Antibody mutations at the surface of a RinA family activator

A helical phenylalanine, with a tyrosine about a turn away, marked the site studied on this target, a RinA family phage transcriptional activator from Clostridia. The binder was an antibody Fv. All structures were predicted, and computation rather than measurement decided whether a mutation helped, harmed or maintained binding.

Target sequence, possibly a single domain: MQQLLYSGGESFIEIKTIERQLIKELKRNGLWNYGKEAITHTLHDIERFKKFITLIQDNAISSEEKYSAAIYVKTFNNSLKLLSNMIDERDFSIFYNYYVLDKNRNIISDALNIDVTTISRTKYKALRVLSIILYPDLNMLDMII

Starting antibody: VH: QVQLVQSGAEVKKPGSSVKVSCKASGGQILFSAISWVRQAPGQGLEWMGWILPIRDKKNYAQKFQGRVIITADESSNTAYMELNSLKSEDTAVYYCAKNLFGLPGGSDDLIRLILDIWGQGTMVTVSS VL: DIVLTQTPLSLPVSLGDQASISCRSSQSLLDSNGNNYLHWYLQKPGQSPKLLIYKASNRASGVPDRFSGSGSGTDFTLKISRVEAEDLGVYFCSQSVQDYIATFGAGTKLELK

Modelled complex:
């Protein structure tokens, strides 16, 4: 924890310099990658979103479970709305077709007349923006130094 | 899999209005381009208009401009088509349909209407 | 306004026949990227339409390979290599070369002789 860094100016400078060097070493060794962690969590949230969409229609679960799923879906929709306003309309479409609708890259490539490598880069860039929307703290930790 | 389930058949008098619902399951209406298409008995298909809820975009065929209102409600995951000032020639089956590579489209293929998933249809009969 | 003309309007066949349905457009359906925005739908009796072919030649998911689409610009053809009973119904062509707009042909009824 960097509690001391935020409580004193002189202590902050000394601790920040040592922590900066340590963070560089951890990054070099793959042990400090909160951006990748945010991506992993975002992918899990997309899968949960898709599951909860079907659960809302399931008569076998309780009204309380349906209500919780509906709140999650609504909250996630708000994040997707924000994403759709922060990126190009085409880029959001590529993202949505790939990650939410589970269409493979070749199908999207044929439909949009865009090569597969462009789709791969575009979908990942959109996913990174969503990860910043969902997990801003984790992404900020990766930017230290 | 996305499915579209429409409201039941309606019998209406000339001059009245009808509002047909189209509830999505397995997907979110918010991110879908939804078109409305009708078919008079023994006739072909007639595109009426579409809505893209996330962009609050709509377009209506010229023939229906001023009489049709297409809306969507995110909370109920349902699209609606309202047709006003009904005439006997409005007797038809009304379909909702979802675009294949839905949403939202880029400037090219995803804006272009390719209707993949269709509702079961709603018969609207206009008679005195 | 783009007008789609289908021929024939009625196509009597025997099972196992090859069938061919034409759709002609009043304007080119080819966009600047080389894509033809001409689509084919089948409506079986008492059912909703089903997408068969999109962008002239691409089969939709689950559509058997006996269905094929061809053509470019203004002239398009749907072929069924061997007609089966489940192929009977009305075939519609549709265009969406204009953004936010779709139009349909009048339909071709594929029916038994």
């Amino acid at each position: 924890m960097q509690q001391l860094l935020y409580s004193g100016g002189e202590s902050f400078i000394e601790i920040k310099t040592i922590e900066r060097q340590l963070i560089k070493e951890l990054k070099r060794n793959g042990l400090w990658n909160y951006g990748k962690e945010a991506i992993t969590h975002t992918l899990h949230d997309i899968e949960r979103f898709k599951k909860f969409i079907t659960l809302i229609q399931d008569n076998a679960i309780s009204s309380e479970e349906k209500y919780s799923a509906a709140i999650y879906v609504k909250t996630f929709n708000n994040s997707l709305k924000l994403l759709s306003n922060m990126i190009d309309e085409r880029d959001f479409s590529i993202f949505y077709n790939y990650y939410v609708l589970d269409k493979n890259r070749n199908i999207i490539s044929d439909a949009l007349n865009i090569d597969v490598t462009t789709i791969s880069r575009t979908k990942y860039k959109a996913l990174r923006v969503l990860s910043i929307i969902l997990y801003p703290d984790l992404n900020m930790l990766d930017m230290i130094i | 899999q996305v499915q579209l389930v429409q409201s039941g058949a309606e019998v209406k008098k000339p001059g009245s209005s009808v509002k047909v619902s189209c509830k999505a399951s397995g997907g979110q209406i918010l991110f879908s381009a939804i078109s409305w298409v009708r078919q008079a008995p023994g006739q072909g298909l007639e595109w009426m208009g579409w809505i893209l809820p996330i962009r609050d975009k709509k377009n209506y065929a010229q023939k229906f401009q001023g009489r049709v209102i297409i809306t969507a409600d995110e909370s109920s995951n349902t699209a609606y088509m309202e047709l006003n000032s009904l005439k006997s020639e409005d007797t038809a089956v009304y379909y909702c349909a979802k675009n294949l590579f839905g949403l939202p489209g880029g400037s090219d293929d995803l804006i272009r209407l390719i209707l993949d998933i269709w509702g079961q249809g709603t018969m609207v009969t206009v008679s005195s | 306004d783009i007008v789609l003309t289908q021929t024939p309007l009625s196509l009597p066949v025997s099972l196992g026949d090859q069938a061919s349905i034409s759709c002609r457009s009043s304007q080119s359906l080819l966009d600047s990227n080389g894509n033809n925005y001409l689509h084919w739908y089948l409506q079986k009796p008492g059912q909703s339409p089903k997408l068969l072919i999109y962008k002239a030649s691409n089969r939709a998911s689950g559509v058997p390979d006996r269905f094929s689409g061809s053509g470019s610009g203004t002239d398009f053809t749907l072929k069924i290599s061997r007609v089966e009973a489940e192929d009977l119904g009305v075939y519609f062509c549709s265009q969406s070369v204009q953004d936010y707009i779709a139009t349909f042909g009048a339909g071709t009824k594929l029916e038994l002789k």

Numbering is sequential along each chain. Antibody residues carry a VH or VL prefix, and unprefixed residues belong to the target. Initially, the first VH loop lay against F49, I53, N77, L80, K81, F92 and Y96, while the third reached I107, A111 and L112. Salt bridges joined VH R55 to E89 and VH E74 to K81. Each trial was built on, and compared with, the best design so far.

In trial 1, VH F31L was computed to be unfavorable. The phenylalanine, in the first VH loop, had rested against N77, L80, F92 and Y96, whereas the variant could not be placed reliably. Leucine probably matched this partly aromatic patch less well than a broad ring.

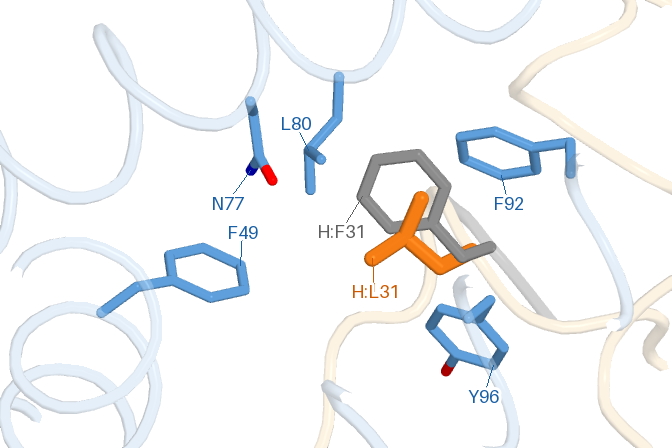
VH F31L is shown with the old side chain in gray, the new in orange, and target residues including L80, F92 and Y96 in blue. Dashes in these pictures mark polar contacts in a single prediction; the description keeps to bonds found in a majority of the models.

Trial 2, VH G27K/F31L/I54L, was inferior by the score. VH G27 had only grazed I53, and VH I54 had brushed K81 and S84. Again the aromatic ring was removed and no dependable pose emerged, leaving the effects of the two added mutations unresolved.

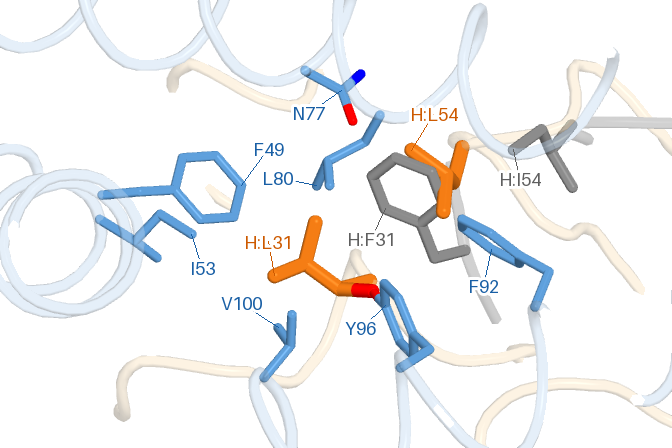
VH F31L/I54L is shown with target N77, L80, F92 and Y96.

Trial 3 combined VH L103Q/P104I with VL Y100G, and the modelled interface improved. In the third VH loop, a leucine that had skimmed F92, S93 and N97 became a glutamine that lay against F92 and hydrogen-bonded to S93, plausibly suiting this half-polar surface. VH I104 gave up the proline's contact with E89, and VL position 100 made no stable contact in either form. VH I54 settled against S84 as VH R55 lost a hydrogen bond to it. All three mutations were kept, although none could be credited alone.

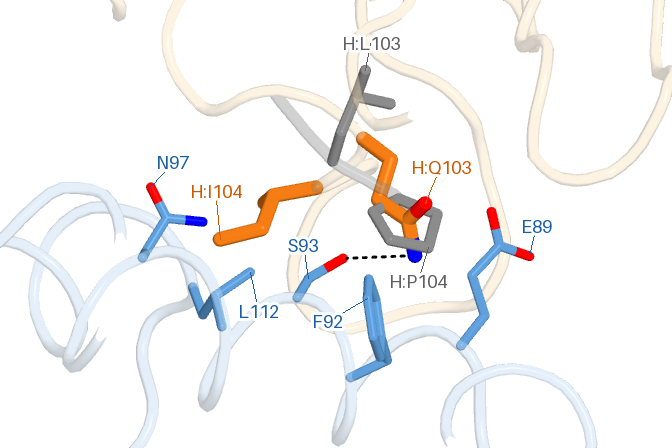
VH L103Q/P104I is shown with target E89, F92, S93 and N97.

With VH L100S/F101L and VL N33Y in trial 4, the antibody was far less likely to bind, by the model. VH F101 had contacted N97, K103, I107 and A111, VH L100 had grazed K103, and the VL N33 backbone had hydrogen-bonded to N113. The variant had no reliable placement, so the cause remained unclear.

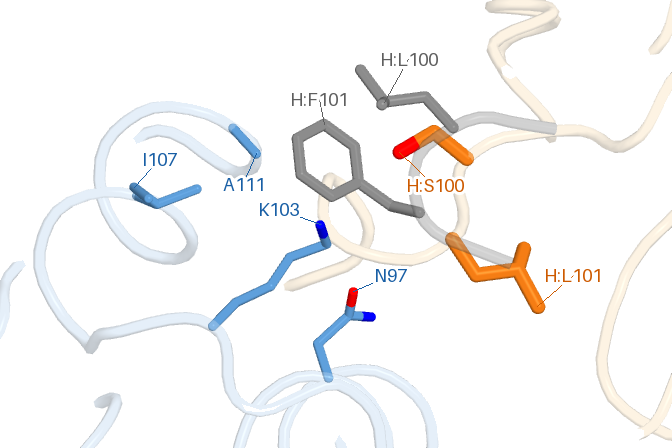
VH L100S/F101L is overlaid on the earlier pose beside target N97, K103, I107 and A111.

Trial 5, VH F101I, was superior by the score and was carried forward. Isoleucine kept contact with N97 and A111 and reached L112, giving up K103, I107 and a backbone hydrogen bond to N97. Elsewhere, VH D116 formed a salt bridge with K103 and VL Y37 hydrogen-bonded to N113, although VH K98 approached the like-charged K103, and packing at S84 and a hydrogen bond to A111 were lost. The compact, branched side chain may have let neighboring loops settle differently.

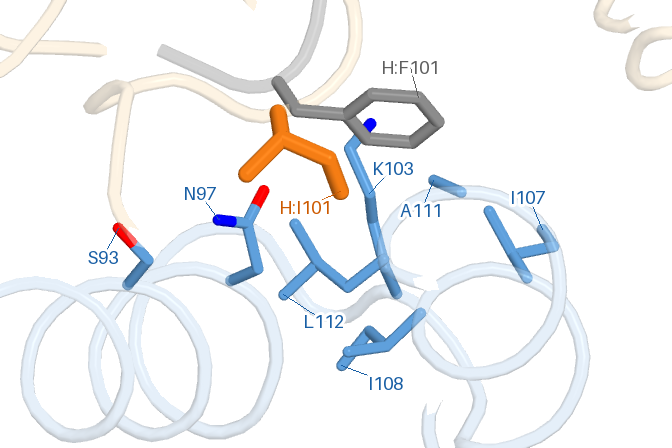
VH F101I is shown with target N97, K103, I107, A111 and L112.

After VH G102P in trial 6, the modelled interface deteriorated sharply. The glycine had lightly touched N97 and L101, and the variant yielded no trustworthy pose. Proline restricts the backbone and lacks an amide hydrogen, either of which could have disturbed the third VH loop.

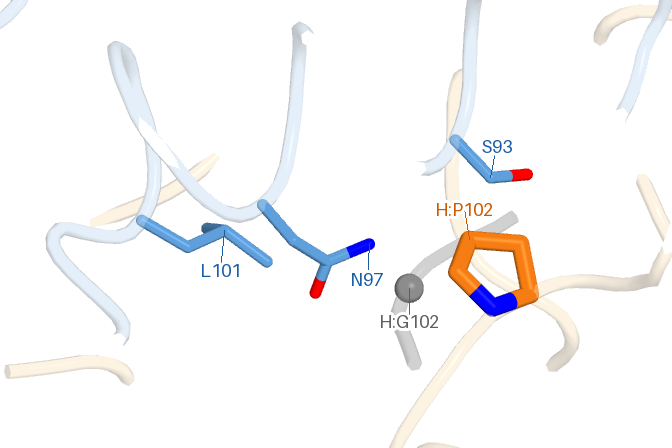
VH G102P is overlaid on the earlier pose beside target S93, N97 and L101.

Trial 7, VH F31M/R55H/Q103N, was computed to be unfavorable. Methionine retained L80, F92 and Y96 but lost N77. In the second VH loop, histidine merely brushed S84 and N85, where arginine had bonded to the S84 backbone and paired with E89. Asparagine kept F92 and added hydrogen bonds to S93. That gain may have been outweighed by losing the salt bridge, as histidine is shorter and mostly uncharged.

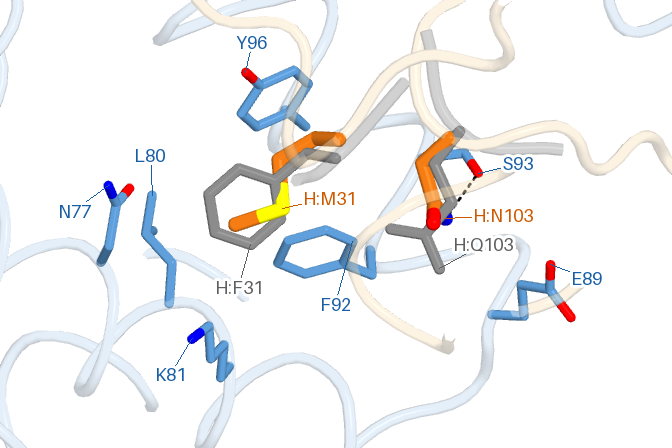
VH F31M/Q103N is shown with target N77, L80, F92, S93 and Y96.

In trial 8, VH L100F left predicted binding essentially unchanged and was not kept. Leucine had only skimmed N97, K103 and A111, whereas the larger ring lay against K103, I107 and A111. Lost contacts between VH Q103 and F92 and between VL N58 and D110 may have offset this fuller packing.

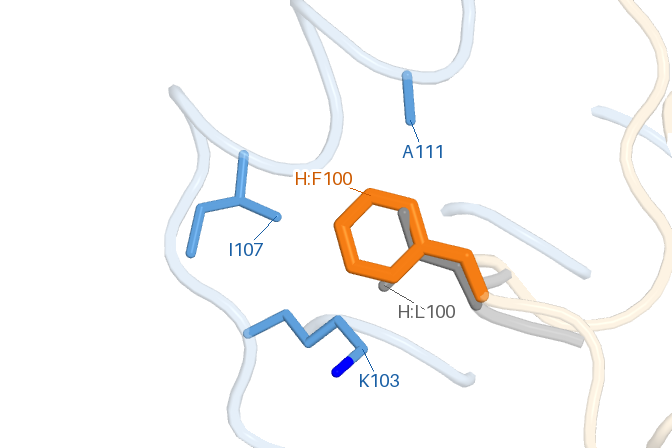
VH L100F is shown with target K103, I107 and A111.

VH G106Y, in trial 9, was markedly inferior by the score. Glycine had made no stable contact; tyrosine reached L112, while VL N35 lost its packing against N113. The ring may have crowded this edge of the interface, or the loop may have needed glycine's flexibility.

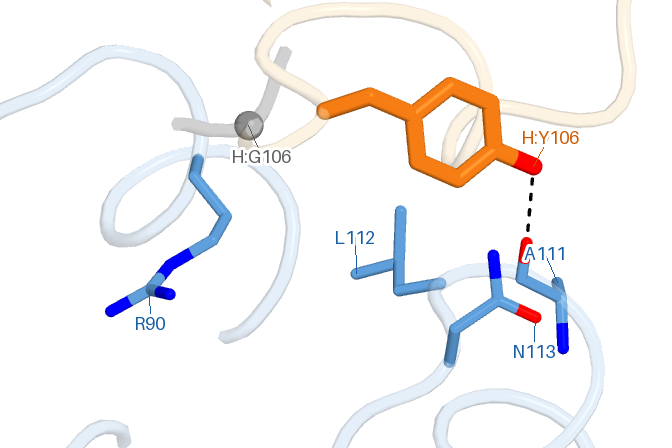
VH G106Y is shown with target R90, A111, L112 and N113.

Trial 10 introduced VH Q28L/F31L/I104R, which the model judged much less likely to bind. VH Q28 had touched F49 and I53 and hydrogen-bonded to N77, a bond that a leucine side chain cannot make. The VH F31 ring was also removed, and arginine replaced an isoleucine bordering E89 and S93. Without a credible pose, these effects could not be separated.

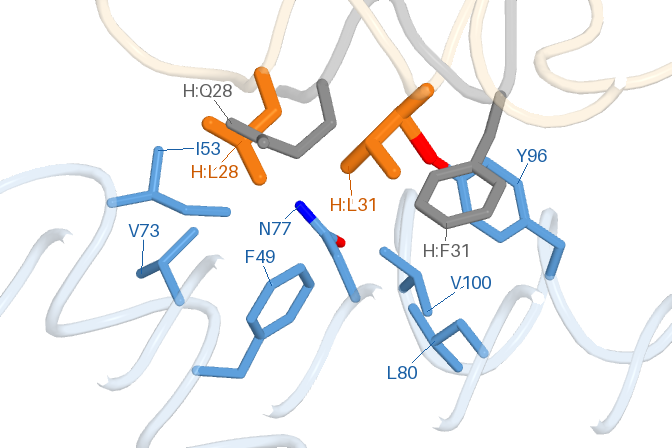
VH Q28L/F31L is shown with target F49, I53, N77, L80 and Y96.

With VH K57T/L100F/D108G in trial 11, the modelled interface improved greatly, and all three mutations were retained. Replacing the loosely engaged leucine, VH F100 again met K103, I107 and A111, now adding a backbone hydrogen bond to K103. The VH G102 backbone bonded to S93 and VH I104 reached S84 and F92, while VH Q103 left F92 and some packing at N77 disappeared. VH positions 57 and 108 had no stable target contact before or after. Since VH L100F alone had been neutral, one or both accompanying mutations probably helped indirectly, perhaps by reshaping a loop.

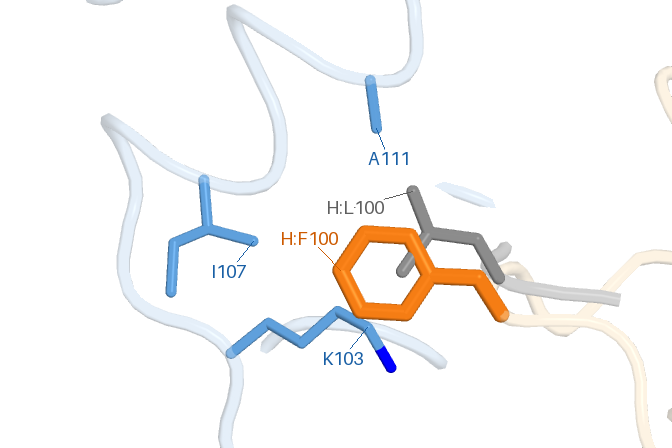
VH L100F is shown beside target K103, I107 and A111.

Trial 12, VH G105D with VL A60F/I101L, was computed to be strongly unfavorable. The glycine had grazed E89, whereas aspartate grazed L112, and neither VL position engaged the target before or after. Backbone hydrogen bonds from VH F100 to K103 and VH G102 to N97 vanished, suggesting a disturbance of the third VH loop that new bonds from VH R55 did not offset.

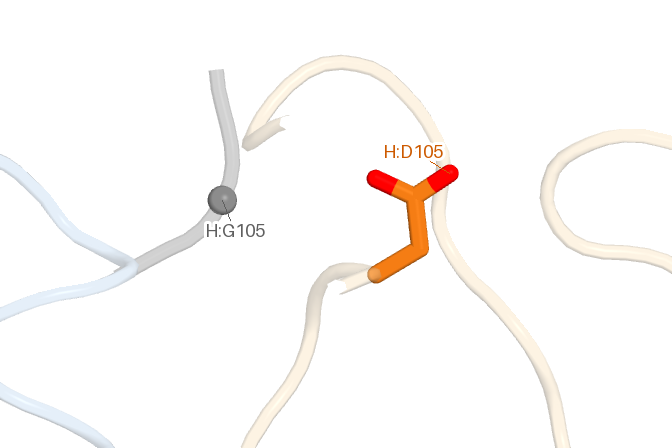
VH G105D is shown with the earlier antibody overlaid on the new pose.

Trial 13 applied VH G102P to the updated design, and the result was inferior by the score. Glycine had made backbone hydrogen bonds to S93 and N97. Proline kept the latter and added contact with L101 but lost the bond to S93, again suggesting that an unconstrained backbone suited this position.

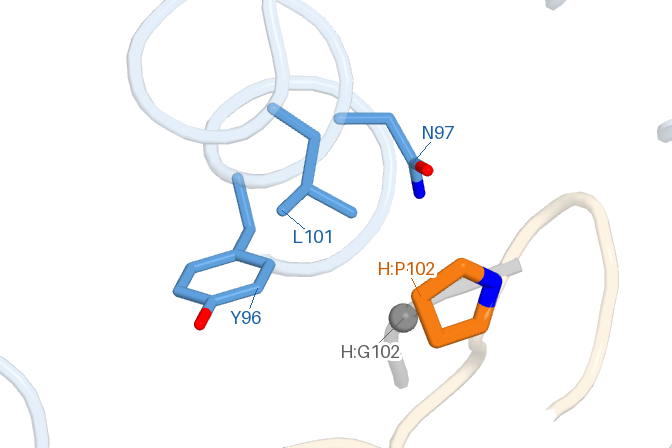
VH G102P is shown with target Y96, N97 and L101.

In trial 14, VH R55Y/F100S/I101H made binding far less likely, by the model. The antibody adopted a different pose, with tyrosine against V73, K74 and N77 in place of the salt bridge to E89. Serine and histidine made no lasting contact where their predecessors had covered I107, A111 and L112, consistent with that patch preferring nonpolar partners.

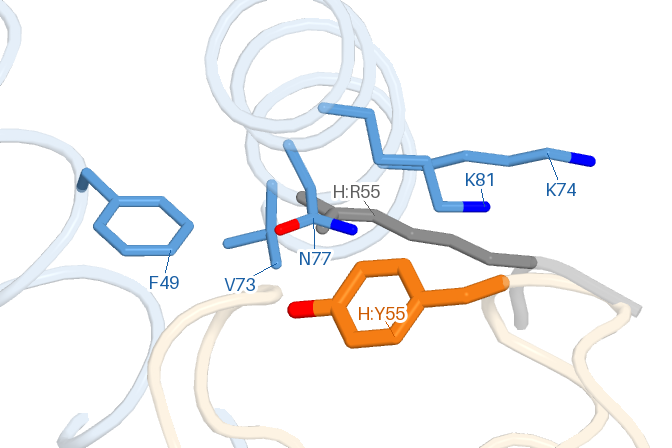
VH R55Y is shown near target V73, K74 and N77, with the earlier antibody overlaid on the new pose.

Trial 15 introduced VH L30Y/I101Y/I104W, and the modelled interface deteriorated severely. VH L30 had contacted N77 and K81; VH I101, N97, A111 and L112; and VH I104, S84, E89 and F92. No convincing pose remained, possibly because three large rings together exceeded the available space.

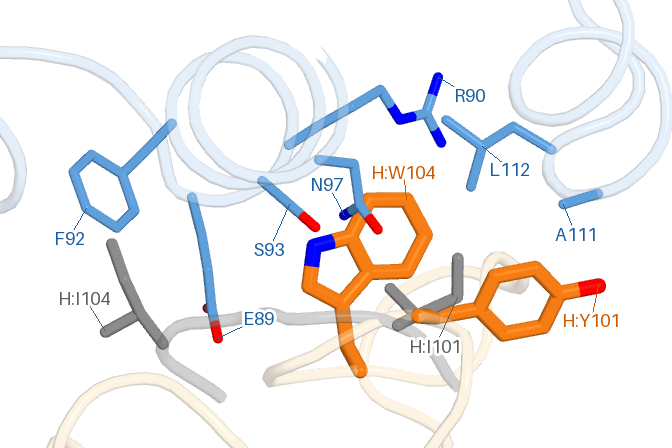
VH I101Y/I104W is shown with target E89, F92, N97, A111 and L112.

VL D99S, in trial 16, was computed to be roughly neutral and was not adopted. Neither residue at this position in the third VL loop held a target contact, which probably explained the tolerance.

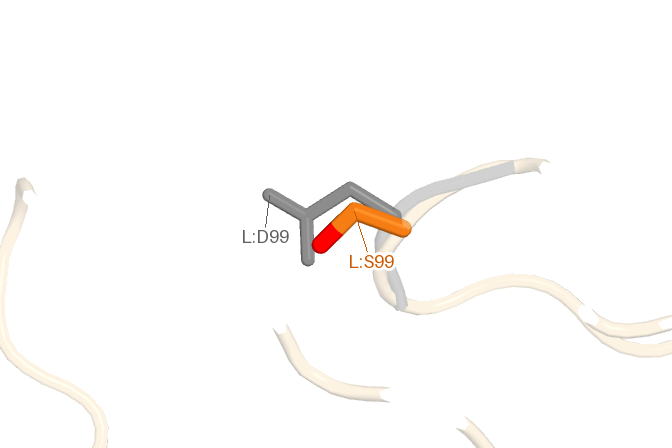
VL D99S is shown with no target residue close enough to draw.

Trial 17, VH G105D alone, was far inferior by the score. Aspartate lost glycine's slight contact with E89, while VH D109 separated from E89 and VL N58 from D110. Repulsion from E89 or reduced backbone freedom could have been responsible. This mutation was therefore sufficient for a large predicted loss without the VL mutations of trial 12.

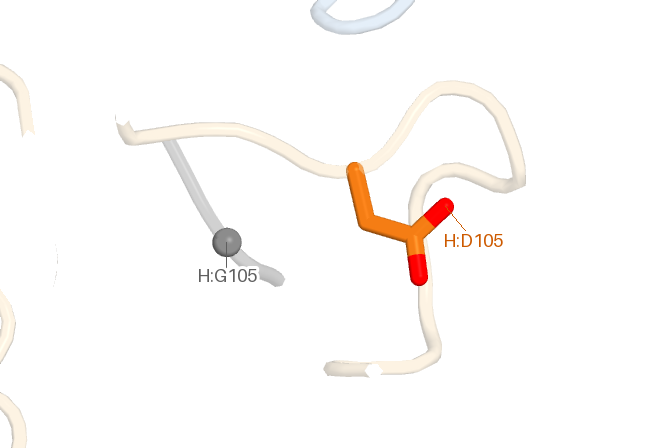
The single mutation VH G105D is shown with the earlier antibody overlaid on the new pose.

The best design overall came from trial 11 and carried VH K57T/L100F/F101I/L103Q/P104I/D108G and VL Y100G. By the model, it was far more likely to bind than the starting antibody, and its interface was predicted with confidence.

Final antibody: VH: QVQLVQSGAEVKKPGSSVKVSCKASGGQILFSAISWVRQAPGQGLEWMGWILPIRDTKNYAQKFQGRVIITADESSNTAYMELNSLKSEDTAVYYCAKNFIGQIGGSGDLIRLILDIWGQGTMVTVSS VL: DIVLTQTPLSLPVSLGDQASISCRSSQSLLDSNGNNYLHWYLQKPGQSPKLLIYKASNRASGVPDRFSGSGSGTDFTLKISRVEAEDLGVYFCSQSVQDGIATFGAGTKLELK

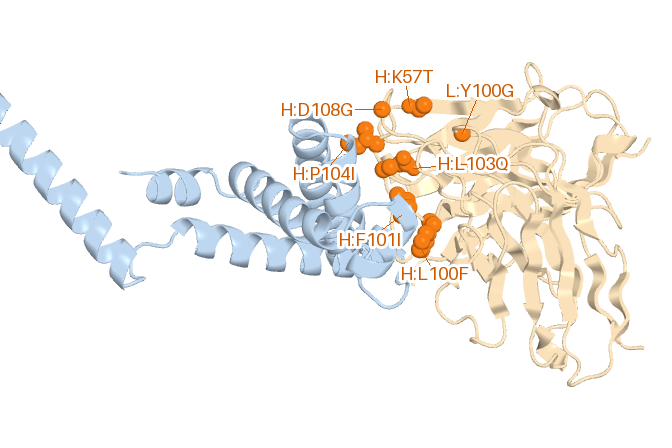
The final complex is shown with the target in pale blue, the antibody in pale orange, and side chains that differ from the start as orange spheres.

The predictions favored a binder that covered two nonpolar patches on this target. At L80, F92 and Y96, they preferred aromatic VH F31 to leucine, with VH I104 also meeting F92. At I107, A111 and L112, they preferred isoleucine to phenylalanine at VH position 101, while VH F100 was part of a gain only alongside VH K57T/D108G. Around these patches, the favored design paired VH R55 with E89 and VH E74 with K81, and offered hydrogen bonds from VH Q28 to N77 and Y96 and from VL to D110 and N113, although none of these was tested alone. The predictions also favored keeping glycine at VH positions 102, 105 and 106, and avoiding proline, aspartate and tyrosine, respectively, at those sites. They likewise disfavored combinations that put polar residues at VH positions 100 and 101 or several bulky rings in place of aliphatic contacts.